Editing a minibinder against a cysteine methyltransferase

The target is a cysteine methyltransferase from Chloroflexia.

Target sequence: MEADSPYAAIYAVVSRIPPGRVCTYGRVAALAGLPGHARMVGYALHMLLPHSAVPWWRVINRAGRISNVYAADEQRARLQAEGVEVNDEYRIDLTRFLWDGDDDG

Starting binder sequence: MDPILRILREGRGYTIEDLAEIAERILREYGGLFSPRAVAWFRRQRDAFRRVAEELKNSPKQQRDIVAGGMKMLKQYHQEQLEAAARRR

Backbone model:
Amino acid sequence: MEADSPYAAIYAVVSRIPPGRVCTYGRVAALAGLPGHARMVGYALHMLLPHSAVPWWRVINRAGRISNVYAADEQRARLQAEGVEVNDEYRIDLTRFLWDGDDDG
Amino acid sequence: MDPILRILREGRGYTIEDLAEIAERILREYGGLFSPRAVAWFRRQRDAFRRVAEELKNSPKQQRDIVAGGMKMLKQYHQEQLEAAARRR
């Protein structure tokens, strides 16, 4: 509870993304009650502590591309370890891997 | 109480630029004490706050949210690193 921040809704949504699936910044924002605020999702994930369990690597841009230049190779490696295909241009086939945000609870 | 923790707990009305300066102060005063992973994290936050202040000039709600989230995360990780350093001594 002490790790709560004003971005708790964003982190909760990102934590719901299953292993082996991805979601976009804009869709995460909409699911968190912040439609149109995809940039805020980016900032919230950027602020995660290095030991956080929030699966930040499962969030990509709406073009199906890893856009995180500073940790792109780590993001790709983590996604590949979960069975997500990521090509050399950091692109993911959303028709195969997109989590549509359905509530699984 | 550590003076930076006091600032992070009690400070009000901070700007995004103020958060960059707090991160810079942490790096200057504790960069030799904290782990390399933590130093890198604080450096990235300082650099991001400097960039974001310009990007969000016209978005006051997002600025307030960034400040609130940034203050909380800086406080949490700074405290964790102080505790980790104390255990190493």
């Amino acid at each position: 509870m002490e790790a709560d921040s004003p971005y708790a809704a964003i982190y909760a949504v990102v934590s719901r993304i299953p292993p082996g699936r991805v979601c976009t910044y804009g869709r995460v924002a909409a699911l968190a009650g912040l439609p149109g605020h995809a940039r805020m999702v980016g900032y919230a994930l950027h602020m995660l502590l290095p030991h956080s369990a929030v699966p930040w690597w499962r969030v990509i841009n709406r073009a199906g591309r890893i856009s995180n230049v500073y940790a792109a190779d780590e993001q790709r490696a983590r996604l590949q370890a979960e069975g997500v295909e990521v090509n050399d241009e950091y692109r993911i086939d959303l028709t195969r891997f997109l989590w549509d945000g359905d509530d699984d609870g | 109480m550590d003076p930076i923790l006091r600032i992070l707990r009690e400070g009000r009305g901070y700007t995004i630029e103020d958060l960059a300066e707090i991160a810079e102060r942490i790096l200057r005063e504790y960069g030799g004490l904290f782990s390399p992973r933590a130093v890198a994290w604080f450096r990235r936050q300082r650099d991001a706050f400097r960039r974001v202040a310009e990007e969000l000039k016209n978005s006051p709600k997002q600025q307030r949210d960034i400040v609130a989230g940034g203050m909380k995360m800086l406080k949490q990780y700074h405290q964790e690193q102080l505790e980790a350093a104390a255990r190493r001594r």

Every structure and outcome here comes from computer prediction, not laboratory measurement.

The first design changes the binder's tryptophan 41 to arginine, which is predicted to reduce binding. In helix 3, Trp41 hydrogen-bonds to the backbone of target Leu48 and rests against Leu49 and Pro50. With arginine, the binder cannot be placed reliably, suggesting that a flexible, charged side chain suits this nonpolar loop poorly. The starting sequence remains the working design.

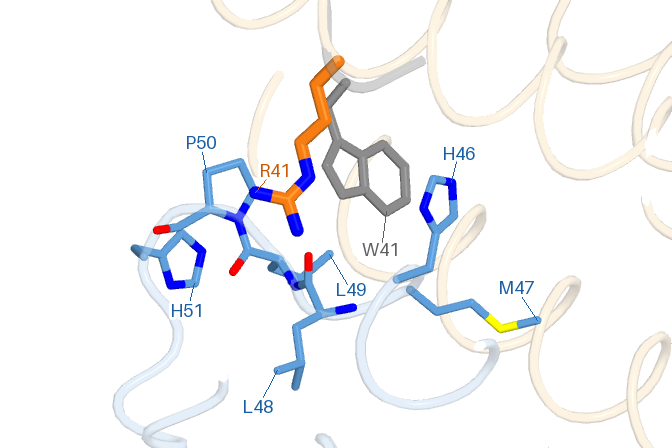
Tryptophan 41 (gray) to arginine (orange), overlaid on the earlier pose, with target Leu48, Leu49 and Pro50 in blue. Each close-up shows one of several predicted models, with close polar atoms joined by dashes; some don't hold up in repeat predictions, and the text doesn't count them.

The model says leucine 56 to tyrosine leaves the interface about as strong as before. Either side chain reaches from helix 3 to target Tyr43, while contacts elsewhere are both gained and lost. The ring appears to offer no net advantage, so leucine stays.

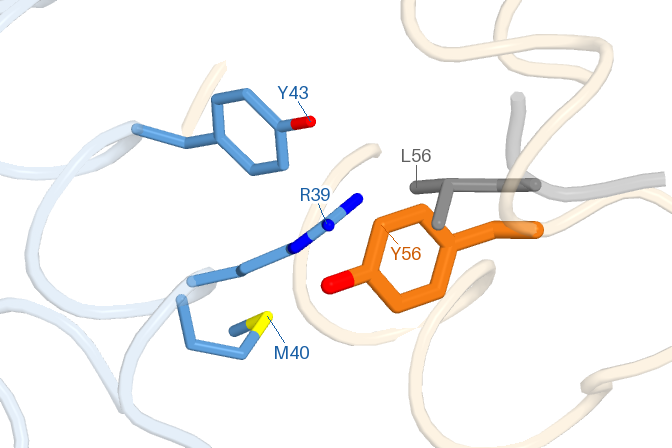
Leucine 56 to tyrosine, with target Arg39, Met40 and Tyr43.

For predicted binding, alanine 48 to serine with glutamine 62 to phenylalanine is detrimental. Ala48 in helix 3 lies against target His46, and Gln62 in helix 4 against target Met40. The variant yields no dependable structure, so neither edit can be singled out, and both are dropped.

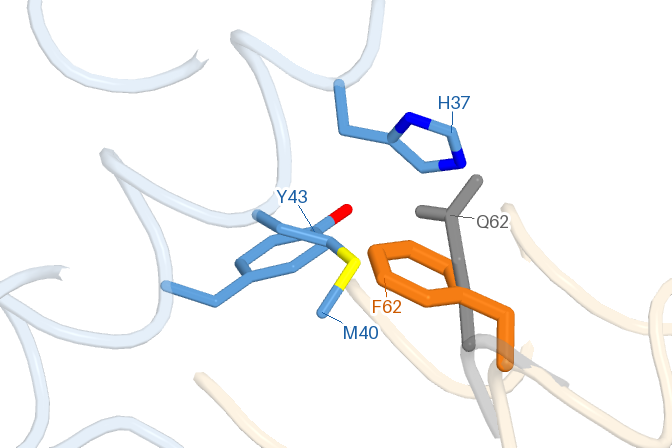
Glutamine 62 to phenylalanine, overlaid on the earlier pose, with target His37, Met40 and Tyr43.

Here glutamine 45 to asparagine is paired with leucine 56 to phenylalanine, both in helix 3. Predicted binding is diminished. The shorter asparagine might miss the hydrogen bond Gln45 makes to the backbone of target His46, but the new arrangement is uncertain, and phenylalanine could also contribute.

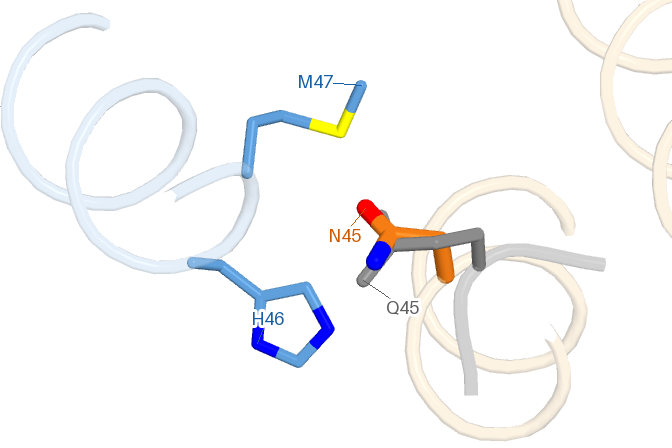
Glutamine 45 to asparagine, with target His46 and Met47.

For glutamate 80 to leucine, the prediction is worse. Glu80 in helix 4 hydrogen-bonds to target His51, which a leucine side chain cannot do. Losing that bond may be why the model no longer settles on a placement.

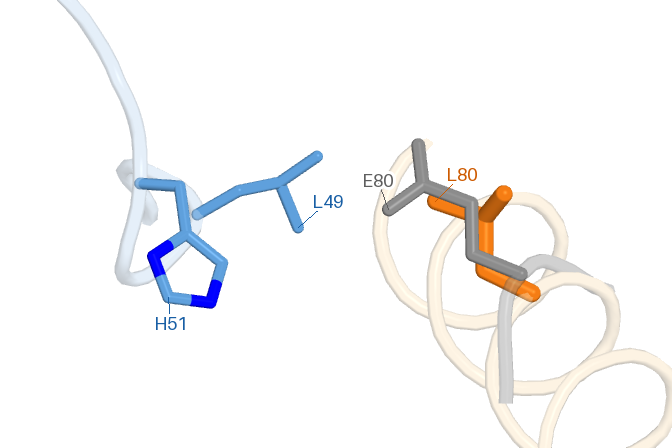
Glutamate 80 to leucine, with target Leu49 and His51.

Against the target, the glutamate 55 to arginine variant is predicted to perform worse than the working design. Glu55 in helix 3 forms a salt bridge with target Arg39 and a hydrogen bond with Tyr43. The new contacts are unresolved, but repulsion between the two arginines is a plausible cause.

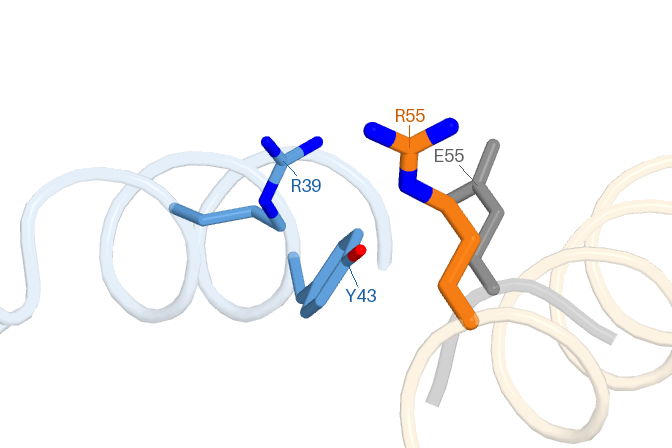
Glutamate 55 to arginine, with target Arg39 and Tyr43.

The next design changes methionine 73 to alanine, and the prediction is reduced binding. Met73 extends from helix 4 to target Tyr11, Met47 and Leu49. Alanine is probably too short to cover this hydrophobic patch, though no reliable structure confirms it.

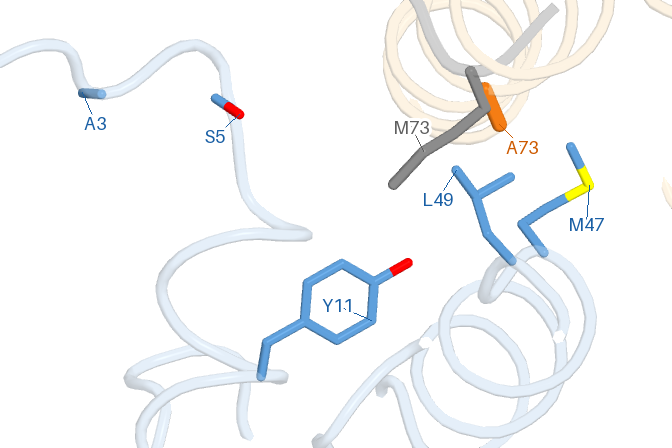
Methionine 73 to alanine, with target Tyr11, Met47 and Leu49.

The model says alanine 68 to glutamate weakens the interface. Ala68 in helix 4 only grazes target Pro6, and the variant's placement is uncertain, so the contacts do not explain the loss. The working design is still the starting sequence.

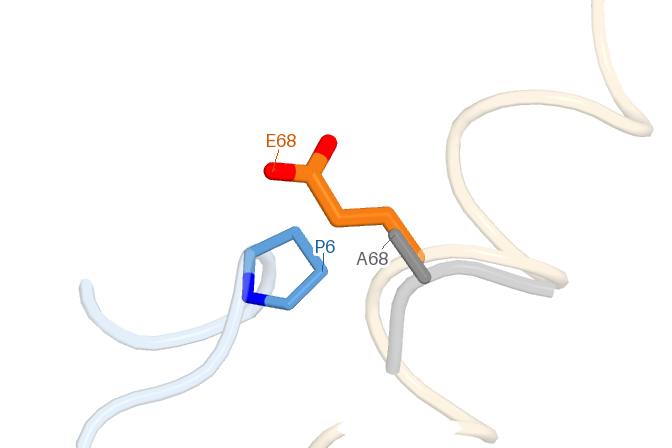
Alanine 68 to glutamate, overlaid on the earlier pose, with target Pro6.

As far as predicted binding goes, isoleucine 66 to phenylalanine with lysine 75 to alanine is beneficial. Both sit in helix 4. Phe66 keeps isoleucine's packing against target Tyr43 and Met47, while position 75 has no lasting target contact either way. Binder Arg44 now meets target Tyr70, although positions 65 and 66 lose their backbone hydrogen bonds to target Tyr7, and binder Asp65 eases off target Met40. The ring may fill the nonpolar surface better, but neither edit is tested alone. Both enter the working design.

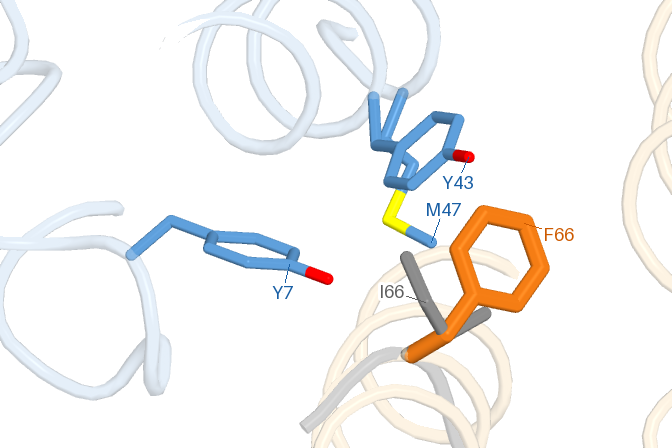
Isoleucine 66 to phenylalanine, with target Tyr7, Tyr43 and Met47.

Here lysine 72 to tyrosine is examined with tyrosine 77 to arginine. Predicted binding is greatly diminished. In helix 4, Lys72 only brushes target Asp4, whereas Tyr77 lies against target Leu49 and Pro50. As at position 41, replacing a ring with a charge beside this loop may be costly, but the edits are not separated and the complex is poorly defined. Neither is kept.

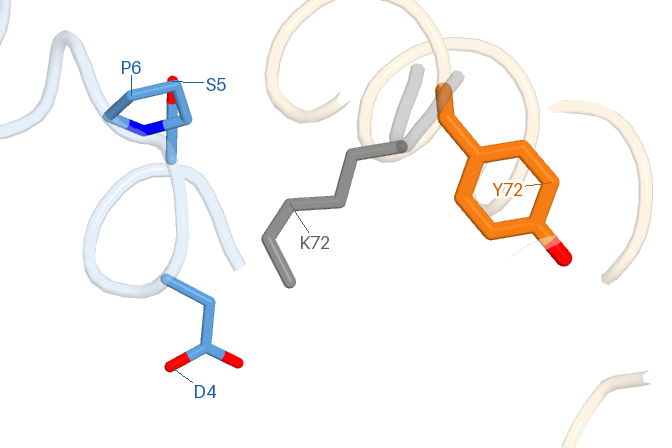
Lysine 72 to tyrosine, overlaid on the earlier pose, with target Asp4, Ser5 and Pro6.

For leucine 56 to isoleucine with glutamine 76 to methionine, the prediction is far worse. Leu56 touches target Tyr43, and Gln76 in helix 4 touches target Leu49. Both replacements could in principle pack there too, and without a trustworthy structure the large loss is unexplained.

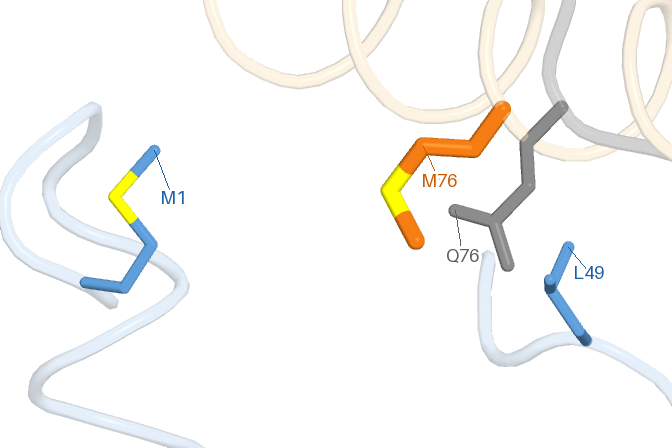
Glutamine 76 to methionine, with target Met1 and Leu49.

The design combining alanine 48 to isoleucine and arginine 51 to valine is predicted to perform worse than the working design. In helix 3, position 48 still meets target His46, and position 51 trades a glancing contact with target Tyr70 for one with Tyr43. Binder Glu55 even regains its salt bridge to target Arg39, so the contacts give no clear reason for the decline.

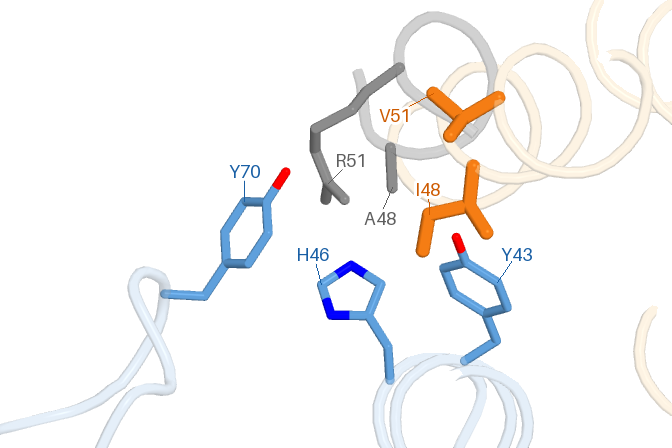
Alanine 48 to isoleucine and arginine 51 to valine, with target Tyr43, His46 and Tyr70.

The next design makes two edits, serine 59 to aspartate and aspartate 65 to valine, and the prediction is greatly enhanced binding. Position 59, in a loop, makes no persistent target contact before or after. In helix 4, Asp65 only skims target Pro6, Tyr7 and Met40, whereas Val65 settles against Pro6 and Tyr7. A nonpolar side chain probably suits those rings better than a charge, though an indirect contribution from Asp59 remains possible. Both edits are carried forward.

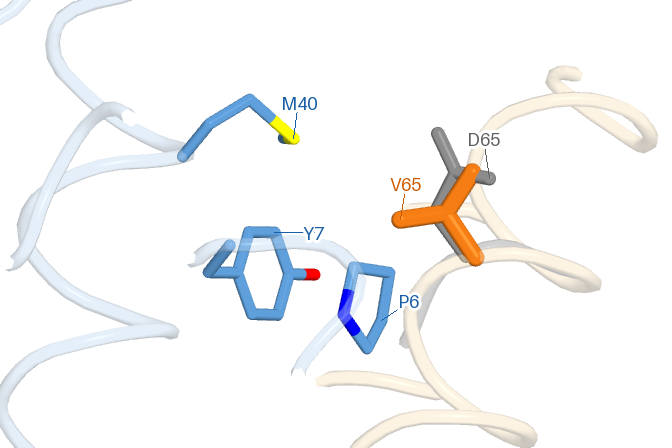
Aspartate 65 to valine, with target Pro6, Tyr7 and Met40.

The model says glutamine 45 to serine sharply weakens the interface. The hydrogen bond to the backbone of target His46 disappears, and serine scarcely reaches target Met47. Despite some new packing elsewhere, binder Glu55 loses its hydrogen bond to target Tyr43, and binder Leu56 and Gln62 come away from the target. Glutamine's length appears to matter, which also fits the earlier asparagine design, and Gln45 stays.

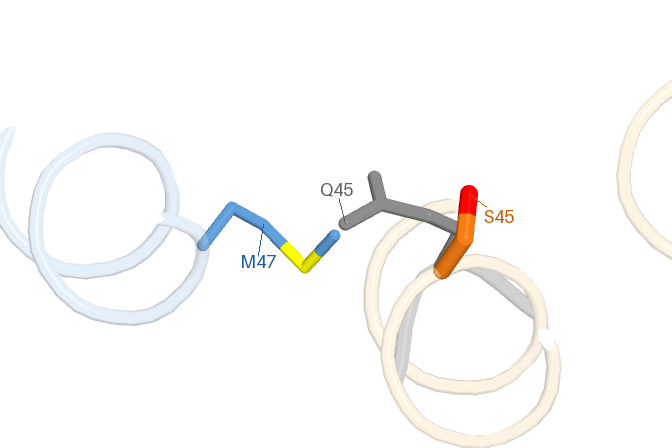
Glutamine 45 to serine, with the old binder overlaid on the new pose beside target Met47.

For predicted binding, glycine 69 to histidine is beneficial. Gly69 in helix 4 has no side chain and hardly meets target Pro6 and Met47. His69 nestles against target Tyr7, Tyr11 and Met47 and hydrogen-bonds to Tyr11. Binder Met73 gives up its Tyr11 contact, while binder Arg44 gains a backbone hydrogen bond to target His46. The polar ring seems to fill vacant space while partnering the tyrosine hydroxyl, and it joins the working design.

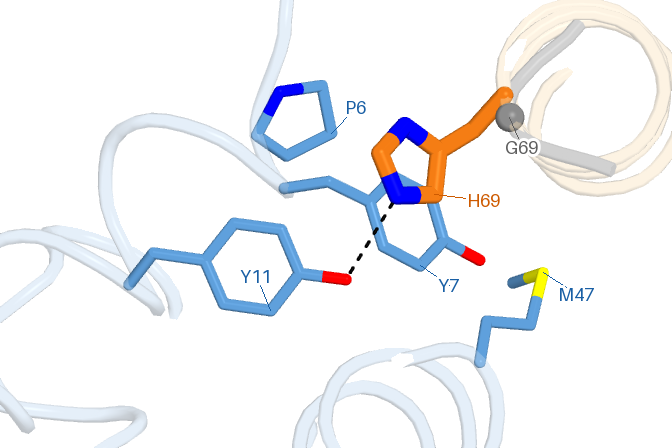
Glycine 69 to histidine, with target Pro6, Tyr7, Tyr11 and Met47.

Here methionine 73 to histidine is examined, and predicted binding is diminished. Met73 now lies across target Met47, Leu48 and Leu49, but histidine misses Leu48. Together with the alanine result, this suggests a need for a long, flexible, nonpolar side chain, and methionine is retained.

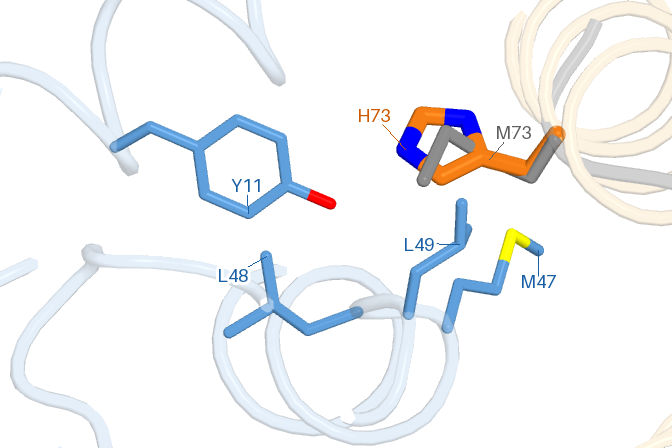
Methionine 73 to histidine, with target Tyr11, Met47, Leu48 and Leu49.

For alanine 48 to leucine, the prediction is no real difference. Both residues rest on target His46, and the extra bulk finds no new partner. The working design keeps alanine.

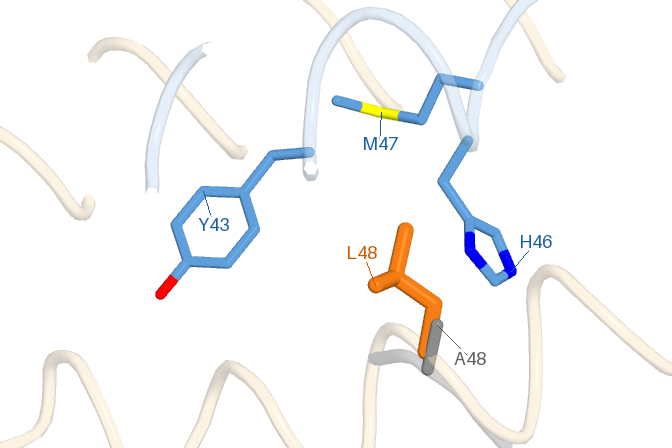
Alanine 48 to leucine, with target Tyr43, His46 and Met47.

The best design overall carries serine 59 to aspartate, aspartate 65 to valine, isoleucine 66 to phenylalanine, glycine 69 to histidine and lysine 75 to alanine. It is predicted to bind far better than the start, with a confidently modelled interface.

Final binder sequence: MDPILRILREGRGYTIEDLAEIAERILREYGGLFSPRAVAWFRRQRDAFRRVAEELKNDPKQQRVFVAHGMKMLAQYHQEQLEAAARRR

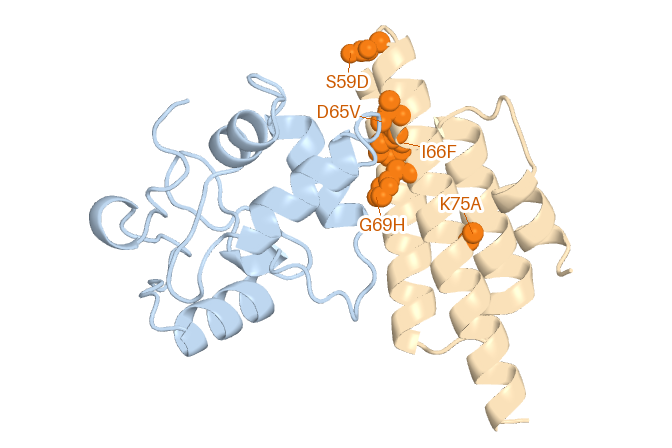
The final complex, with the target pale blue, the binder pale orange and side chains that differ from the start as orange spheres.

Against this target, the predictions favor an interface carried by binder helices 3 and 4. On helix 4, they favor histidine at 69 to pack and hydrogen-bond at target Tyr11, methionine at 73 across target Met47 to Leu49, and glutamate at 80 for target His51. Valine at 65 against target Pro6 and Tyr7, phenylalanine at 66 against target Tyr43 and Met47, and tyrosine at 77 against target Leu49 and Pro50 also look suitable, though their evidence comes from paired edits.

On helix 3, the predictions favor tryptophan at 41 and glutamine at 45, both hydrogen-bonding to the target's backbone, and glutamate at 55 beside target Arg39 and Tyr43. Leucine at 48 and tyrosine at 56 are tolerated without gain. The predictions argue against shortening the side chains at 45 or 73, removing the polar group at 80, and placing arginine at 41 or 55, glutamate at 68 or histidine at 73.